Side-chain chemistry at an antibody interface with a DUF2795 domain-containing protein

A small, largely helical protein with acidic and basic side chains close together poses a chemical problem: a binder must pay for displacing water from charged groups while also fitting the nonpolar surface between them. The target here is a DUF2795 domain-containing protein from Actinomycetota, possibly a single domain of it, and the binder is an antibody Fv. All structures are models, and every statement about binding is a prediction drawn from a modeled interface, not a measurement.

Target sequence: MALKVEELRDEYMDRLLDRITEVRYPSKELLDRAENLAYTPEQAERLVRYLIATVENARYPSHQLMDRVERILFGIPGR

Starting antibody: VH: EVQLEESGPELVRPGTSVKISCKASGYTFTDAFIGWVKQRPGHGFEWIGDIDPENGEITNNEKFRGKAILTADTSSSTAYMQLSSLTSEDSAVYFCARVTTLGREVRYWGQGTSVTVSS VL: DIVLTQAAFSNPVTLGASASISCRSSKSLVNSAGINLLYWYLQKPGQSPQLLIYQGSYRRSGAPDRFSGSGSGTDFTLRISRVEAEDVGVYYCAQSLESPITFGGGTKLEIK

Computed backbone of the complex, before any changes:
Amino acid sequence: MALKVEELRDEYMDRLLDRITEVRYPSKELLDRAENLAYTPEQAERLVRYLIATVENARYPSHQLMDRVERILFGIPGR
Amino acid sequence: EVQLEESGPELVRPGTSVKISCKASGYTFTDAFIGWVKQRPGHGFEWIGDIDPENGEITNNEKFRGKAILTADTSSSTAYMQLSSLTSEDSAVYFCARVTTLGREVRYWGQGTSVTVSS
Amino acid sequence: DIVLTQAAFSNPVTLGASASISCRSSKSLVNSAGINLLYWYLQKPGQSPQLLIYQGSYRRSGAPDRFSGSGSGTDFTLRISRVEAEDVGVYYCAQSLESPITFGGGTKLEIK
């Protein structure tokens, strides 16, 4: 039971990250879920690298996007 | 469910043009680029180009500049590729593809459209 | 254009054995965010390609967990554990680091 739950958590995170990385405009809710639910260093790294790529591609990256990167990398409370 | 449905096979004469359609469903059409890929025996896959349905912007492989014209119709969720001045070198299977806008990653493929150019 | 090199045939494998397929790039495929822009597709006989692995190592949701990707930069490997009859087909790598998108020549998986 406990092993199956951990596998389901990883499967859910994979689906969430697949969704986030394949859509043009992932919602704030999707990004919030990924940020709050990432529980392995590998999951967090995957999300952060995606967010960094998004910031580098944006002409005018939003403050919300940059705040999200900073929360994950530096542990800064959201504003 | 994401689906890309291409138009049926084409048998055409040299020097003519053909227009292939790719109808998208199961997602918001402007959420991704539509790309086009050529497959011939012995030549593998060749990228033709892609179109952003949101604004009509096109990225072409220079090899296909002047050969392929890409368009998209958001009202019908359909992308098109017109091939002009057909020769036997254009005989191939052509796939449309759903391509991510950030990394230009091909995540979904149509079923393919066979084009045969014969005299 | 970035050239991706694959051997045309894998070593034949028996059902249930493991297989490895290699892809070598003429240029590093790591972008400025540290992401490998390398993808693995399977084209089964008579079908369109299907995505198995994206960004070098992430398995597409719904792809069998027998498939795994590894490598970084210029050298990438697709591994198939416990090969099944349905895995027969041609495996292609592709890159999206630079336009135009390019594909490897494909590696045919053979079962003895």

HC and LC mark residues of the heavy and light chains, numbered sequentially along each chain, and residues without these labels belong to the target. The site comprises helical residues between R15 and E22 and between R46 and N57, together with loop residues R24 and Y25. Each round is compared with the parent sequence, the best design up to that point.

Round 1 makes LC A33Q + LC G34A in CDR-L1. LC A33 rests against I52 and A53 and hydrogen-bonds to R49 through its backbone, while LC G34 only grazes R49. Computed binding goes down, and the parent sequence stays. The glutamine keeps the backbone bond and reaches E56, but the I52 contact and the bond from LC S32 to E56 disappear. Trading nonpolar contact for a different bond to E56 may be unprofitable, though the glycine replacement could also contribute.

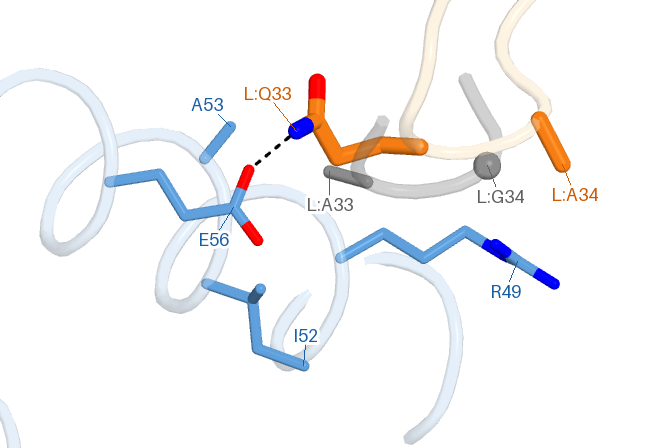
LC A33Q + LC G34A near target R49, I52, A53 and E56, with old side chains in gray, new ones in orange and target residues in blue. These views use one predicted model apiece and draw its polar contacts as dashes; a bond that most other predictions lack is treated as absent in the text.

Round 2 tests LC Y58Q, at a CDR-L2 tyrosine that lies against R46. The predicted effect is negative. Glutamine still touches R46 and adds a hydrogen bond, which suggests that a broad aromatic ring suits this arginine better than a flexible amide does.

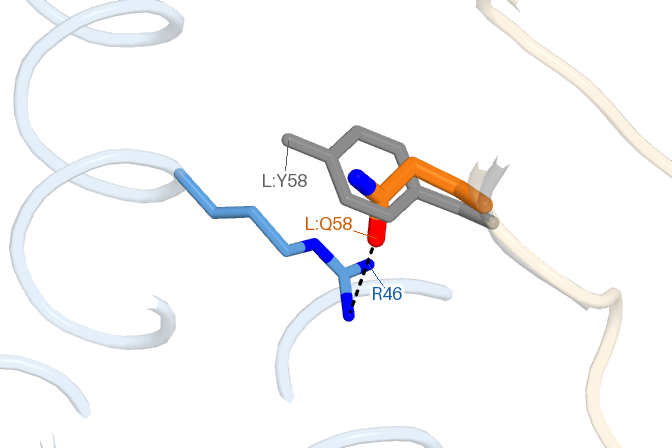
LC Y58Q beside target R46.

Round 3 combines HC T30I + LC S32R. The HC T30 backbone hydrogen-bonds to R24, and LC S32 hydrogen-bonds to E56. The variant is predicted to bind much more weakly. The backbone bond survives, but the arginine merely leans on E56, forming neither a hydrogen bond nor a salt bridge. Losing the serine's bond is a plausible cause, although the mutations are not separated.

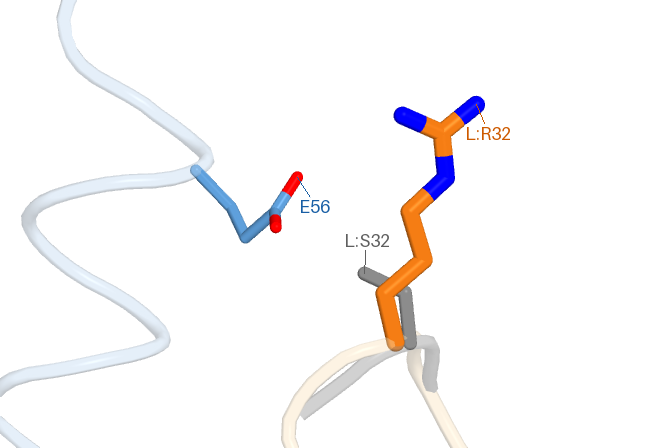
LC S32R beside target E56.

In round 4, the mutations are HC D31G + LC Y54R. HC D31 lies against R24 and shares a backbone hydrogen bond with it, while the framework residue LC Y54 covers D18 and hydrogen-bonds to D18 and R46. Computed binding falls steeply. Glycine retains only the backbone bond. The arginine forms a salt bridge with D18 and a hydrogen bond to T21, but the link to R46 is gone, as is the LC S61 backbone bond to D18. The new charge pairing apparently cannot offset the combined losses.

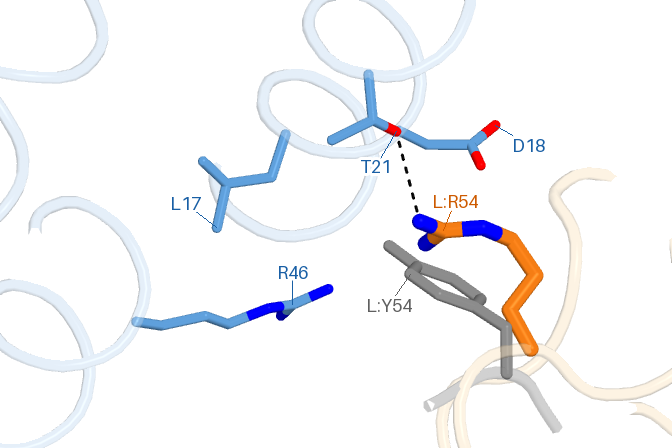
LC Y54R among target L17, D18, T21 and R46.

Round 5 pairs HC Y108R + LC S32V, replacing a CDR-H3 tyrosine that touches and hydrogen-bonds to E22 and the serine bonded to E56. This design is far less likely to bind, by the model. The arginine hardly reaches E22 despite its complementary charge, and valine touches E56 but has no hydroxyl to offer. Either lost hydrogen bond could account for the decline.

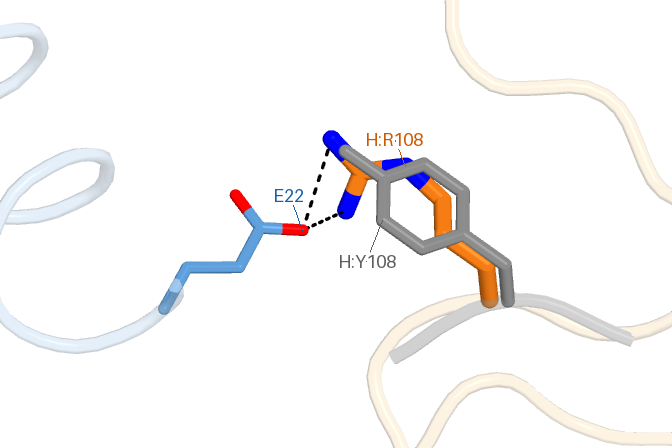
HC Y108R beside target E22.

Round 6 introduces HC D52S + LC R59E. HC D52, in CDR-H2, forms a salt bridge with R24, and LC R59 has only marginal contact with D18. The pair is predicted to weaken binding severely. The model cannot place the antibody reliably, so new contacts cannot be assigned. Removal of the salt bridge may be responsible, as may the added negative charge near D18.

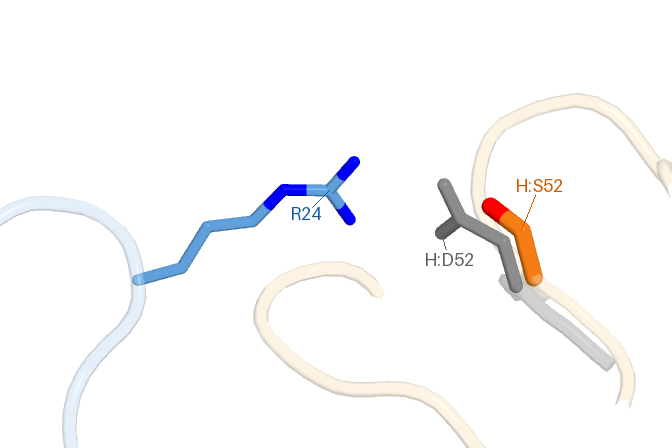
HC D52S near target R24, with the variant laid onto the parent's pose.

Round 7 makes LC Y54S alone, at the tyrosine spanning D18 and R46. Binding is predicted to weaken. Serine makes no lasting contact, and the antibody shifts: HC R107 gains a salt bridge with D18, while CDR-H3 loses some packing against T21, E22 and N57. The ring probably supplies both surface and the reach that its hydroxyl needs.

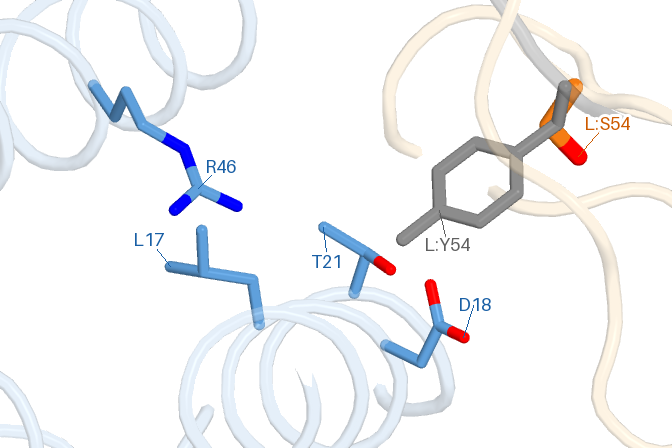
LC Y54S among target L17, D18, T21 and R46.

Round 8 tests HC D52H, changing only the aspartate paired with R24. The predicted effect is strongly negative. No dependable bound arrangement emerges. Histidine is bulkier and lacks the negative charge, and because this mutation is isolated, it supports the inference that the aspartate helps anchor the complex.

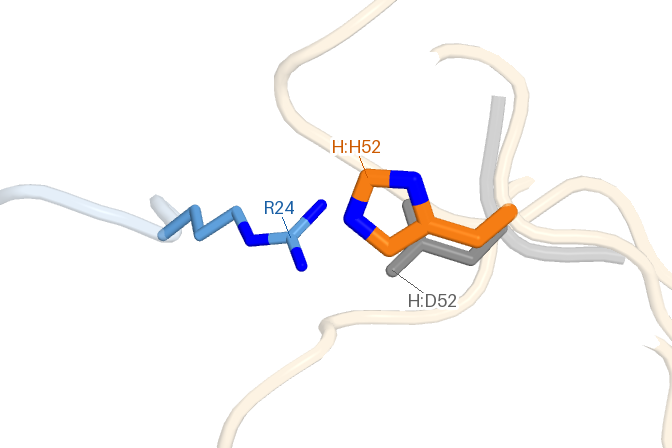
HC D52H near target R24, with the variant laid onto the parent's pose.

Round 9 places LC A33N at the alanine that touches I52 and A53. The variant is less likely to bind, by the model. Asparagine keeps the backbone bond to R49 and bonds to E56, but leaves both nonpolar residues, and the HC T30 bond to R24 also lapses. Together with round 1, this suggests that a small nonpolar side chain fits here better than an amide.

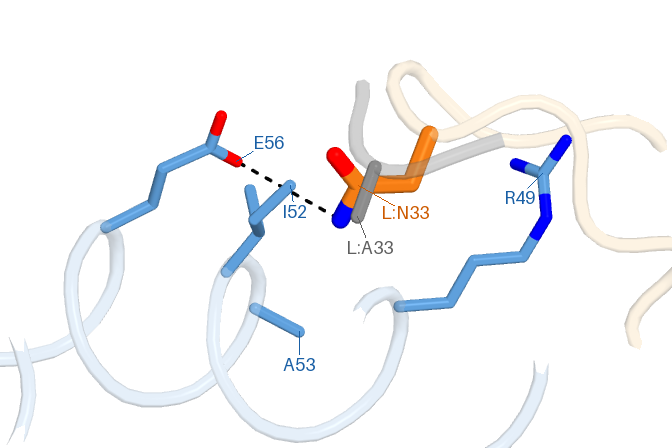
LC A33N near target R49, I52, A53 and E56.

Round 10 makes LC R60Y, at a CDR-L2 arginine that forms a salt bridge with E22. The mutation is predicted to strengthen binding, and the variant becomes the parent sequence. Tyrosine hydrogen-bonds to E22 and lies against D18. Nearby, LC R59 gains a backbone bond to R15 and LC S61 comes against R15, although LC A33 loses I52. With HC R107 already countering the charge of E22, a ring that adds surface while keeping a polar link may be worth more than another cation.

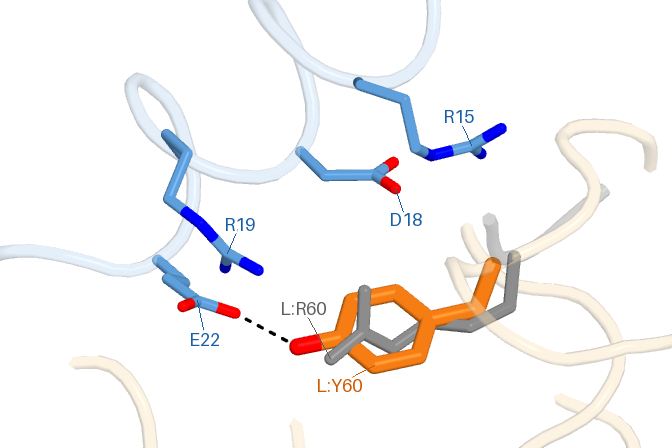
LC R60Y among target R15, D18, R19 and E22.

Round 11 combines HC D52E + HC R98D. HC D52 pairs with R24, and in this parent HC R98 only brushes E22 and V23. Computed binding drops sharply. The antibody's position becomes too uncertain for contacts to be read. Glutamate preserves the charge but may be too long, and the new aspartate may repel E22.

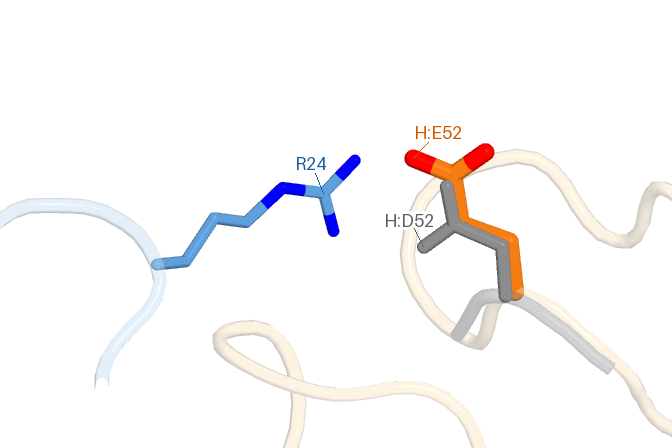
HC D52E near target R24, with the variant laid onto the parent's pose.

In round 12, the mutations are HC D52E + HC R107M. Besides the R24 partner, this replaces a CDR-H3 arginine that lies against T21 and E22, hydrogen-bonds to T21 and the D18 backbone, and forms a salt bridge with E22. The design is predicted to bind far more weakly, with no trustworthy placement on the target. Methionine cannot reproduce the arginine's polar network, but HC D52E is never tested alone, so the blame cannot be apportioned.

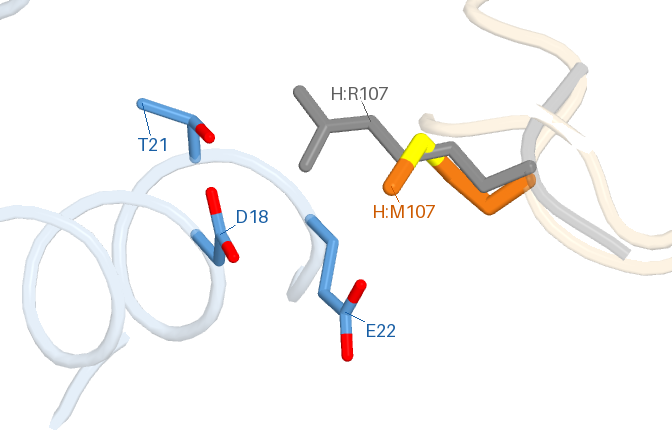
HC R107M near target D18, T21 and E22, with the variant laid onto the parent's pose.

Round 13 tests HC E54G + LC L37A. HC E54 rests on R24, forms a salt bridge with it and hydrogen-bonds to Y25, whereas LC L37 has no persistent target contact. Computed binding is essentially unchanged, and the parent sequence is retained. Neither new residue engages the target. The glutamate's interactions thus appear dispensable in this combination, perhaps because HC D52 remains available to R24.

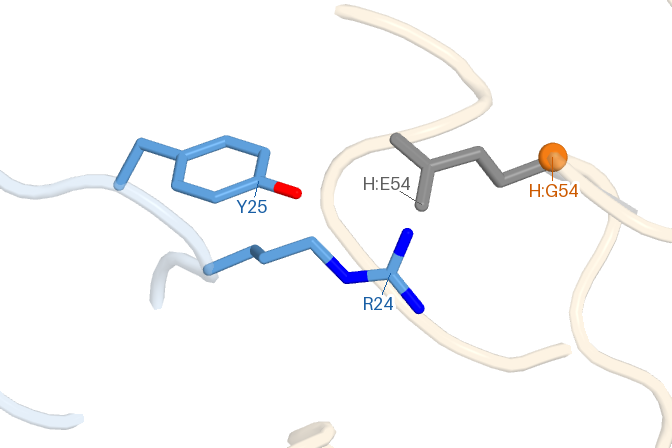
HC E54G near target R24 and Y25.

Round 14 makes LC I101N, at a CDR-L3 position without stable target contact. The predicted effect is neutral, and the mutation is not carried forward. Asparagine also stays clear of the target, and a new bond from HC R98 to the E22 backbone brings no evident benefit.

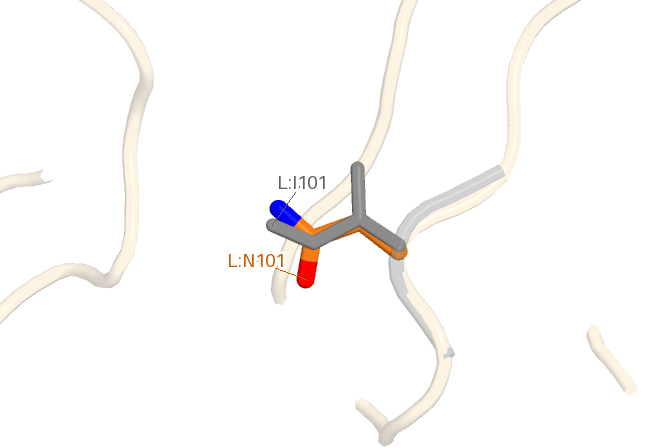
LC I101N, with no target residue close enough to be drawn.

Round 15 introduces HC T100S, at a CDR-H3 threonine fitted against E22. It is predicted to weaken binding greatly. Serine only skims T21 and E22. The missing methyl group may fill space or steady the loop, though the small change in contacts does not fully explain so large an effect.

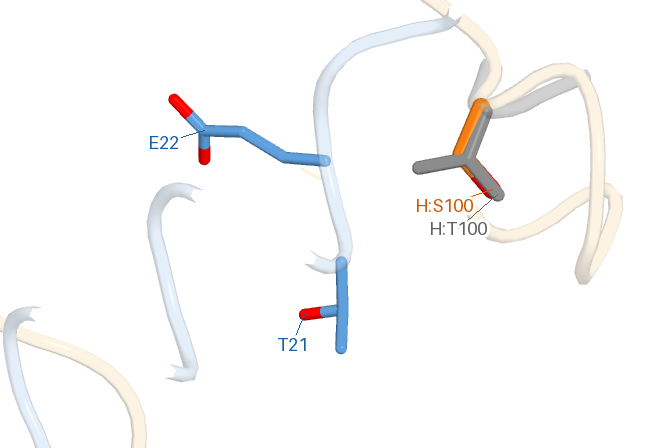
HC T100S near target T21 and E22.

Round 16 pairs HC G103L + LC V30Q, in CDR-H3 and CDR-L1, where neither original residue keeps contact with the target. Computed binding goes up, and both mutations enter the parent sequence. Leucine settles against Y50, which HC L102 also touches, while the glutamine remains off the target. LC A33 regains I52, and HC D31 loses its backbone bond to R24. Greater nonpolar coverage of Y50 is a likely explanation, but an indirect effect of LC V30Q cannot be excluded.

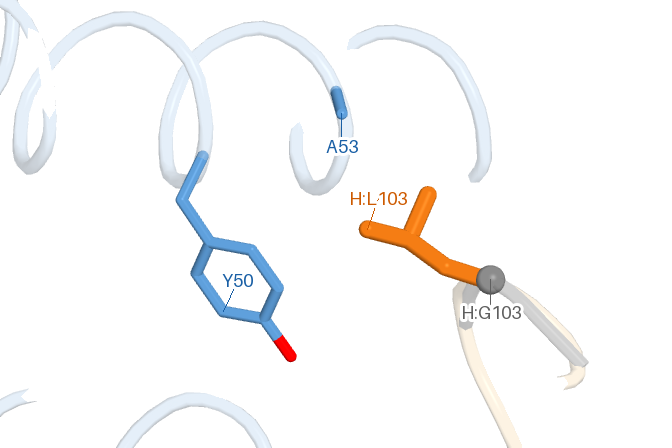
HC G103L near target Y50 and A53.

Round 17 combines HC D31E + HC Y108E. HC D31 lies against R24, and HC Y108 touches and hydrogen-bonds to E22. The variant is predicted to bind more weakly and is set aside. HC E31 restores the backbone bond to R24, but HC E108 puts a negative charge beside E22, and HC R107 no longer packs against T21. Repulsion and loss of the tyrosine probably outweigh the recovered bond.

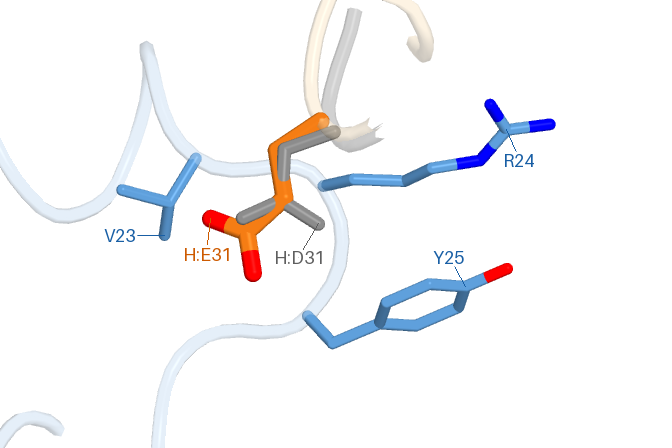
HC D31E near target V23, R24 and Y25.

The best design is that of round 16, carrying HC G103L + LC V30Q + LC R60Y. It is predicted to bind much more tightly than the starting antibody, with a confidently modeled interface.

Final antibody: VH: EVQLEESGPELVRPGTSVKISCKASGYTFTDAFIGWVKQRPGHGFEWIGDIDPENGEITNNEKFRGKAILTADTSSSTAYMQLSSLTSEDSAVYFCARVTTLLREVRYWGQGTSVTVSS VL: DIVLTQAAFSNPVTLGASASISCRSSKSLQNSAGINLLYWYLQKPGQSPQLLIYQGSYRYSGAPDRFSGSGSGTDFTLRISRVEAEDVGVYYCAQSLESPITFGGGTKLEIK

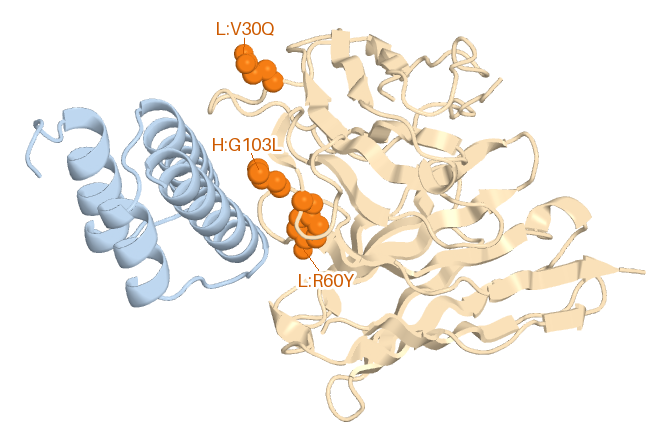
The final complex, with the target in pale blue, the antibody in pale orange and side chains that differ from the start as orange spheres.

For this target, the predictions favor an aspartate at HC 52 facing R24, where every replacement tried accompanies an unreliable complex, while HC E54 seems less necessary. Around D18, T21 and E22, they favor threonine at HC 100 and tyrosines at LC 54 and LC 60, with another tyrosine at LC 58 against R46. HC R107, HC Y108 and LC S32 also appear worth keeping for their bonds to E22 and E56, although they are changed only in pairs of mutations. The helical face from Y50 to N57 appears to suit nonpolar side chains: leucines at HC 102 and HC 103, and a small alanine at LC 33. The predictions argue against shrinking well-fitted side chains such as HC T100 and LC Y54, placing acids near E22, giving up packing for an amide's hydrogen bond, and assuming that an added arginine will help simply because an acid is nearby.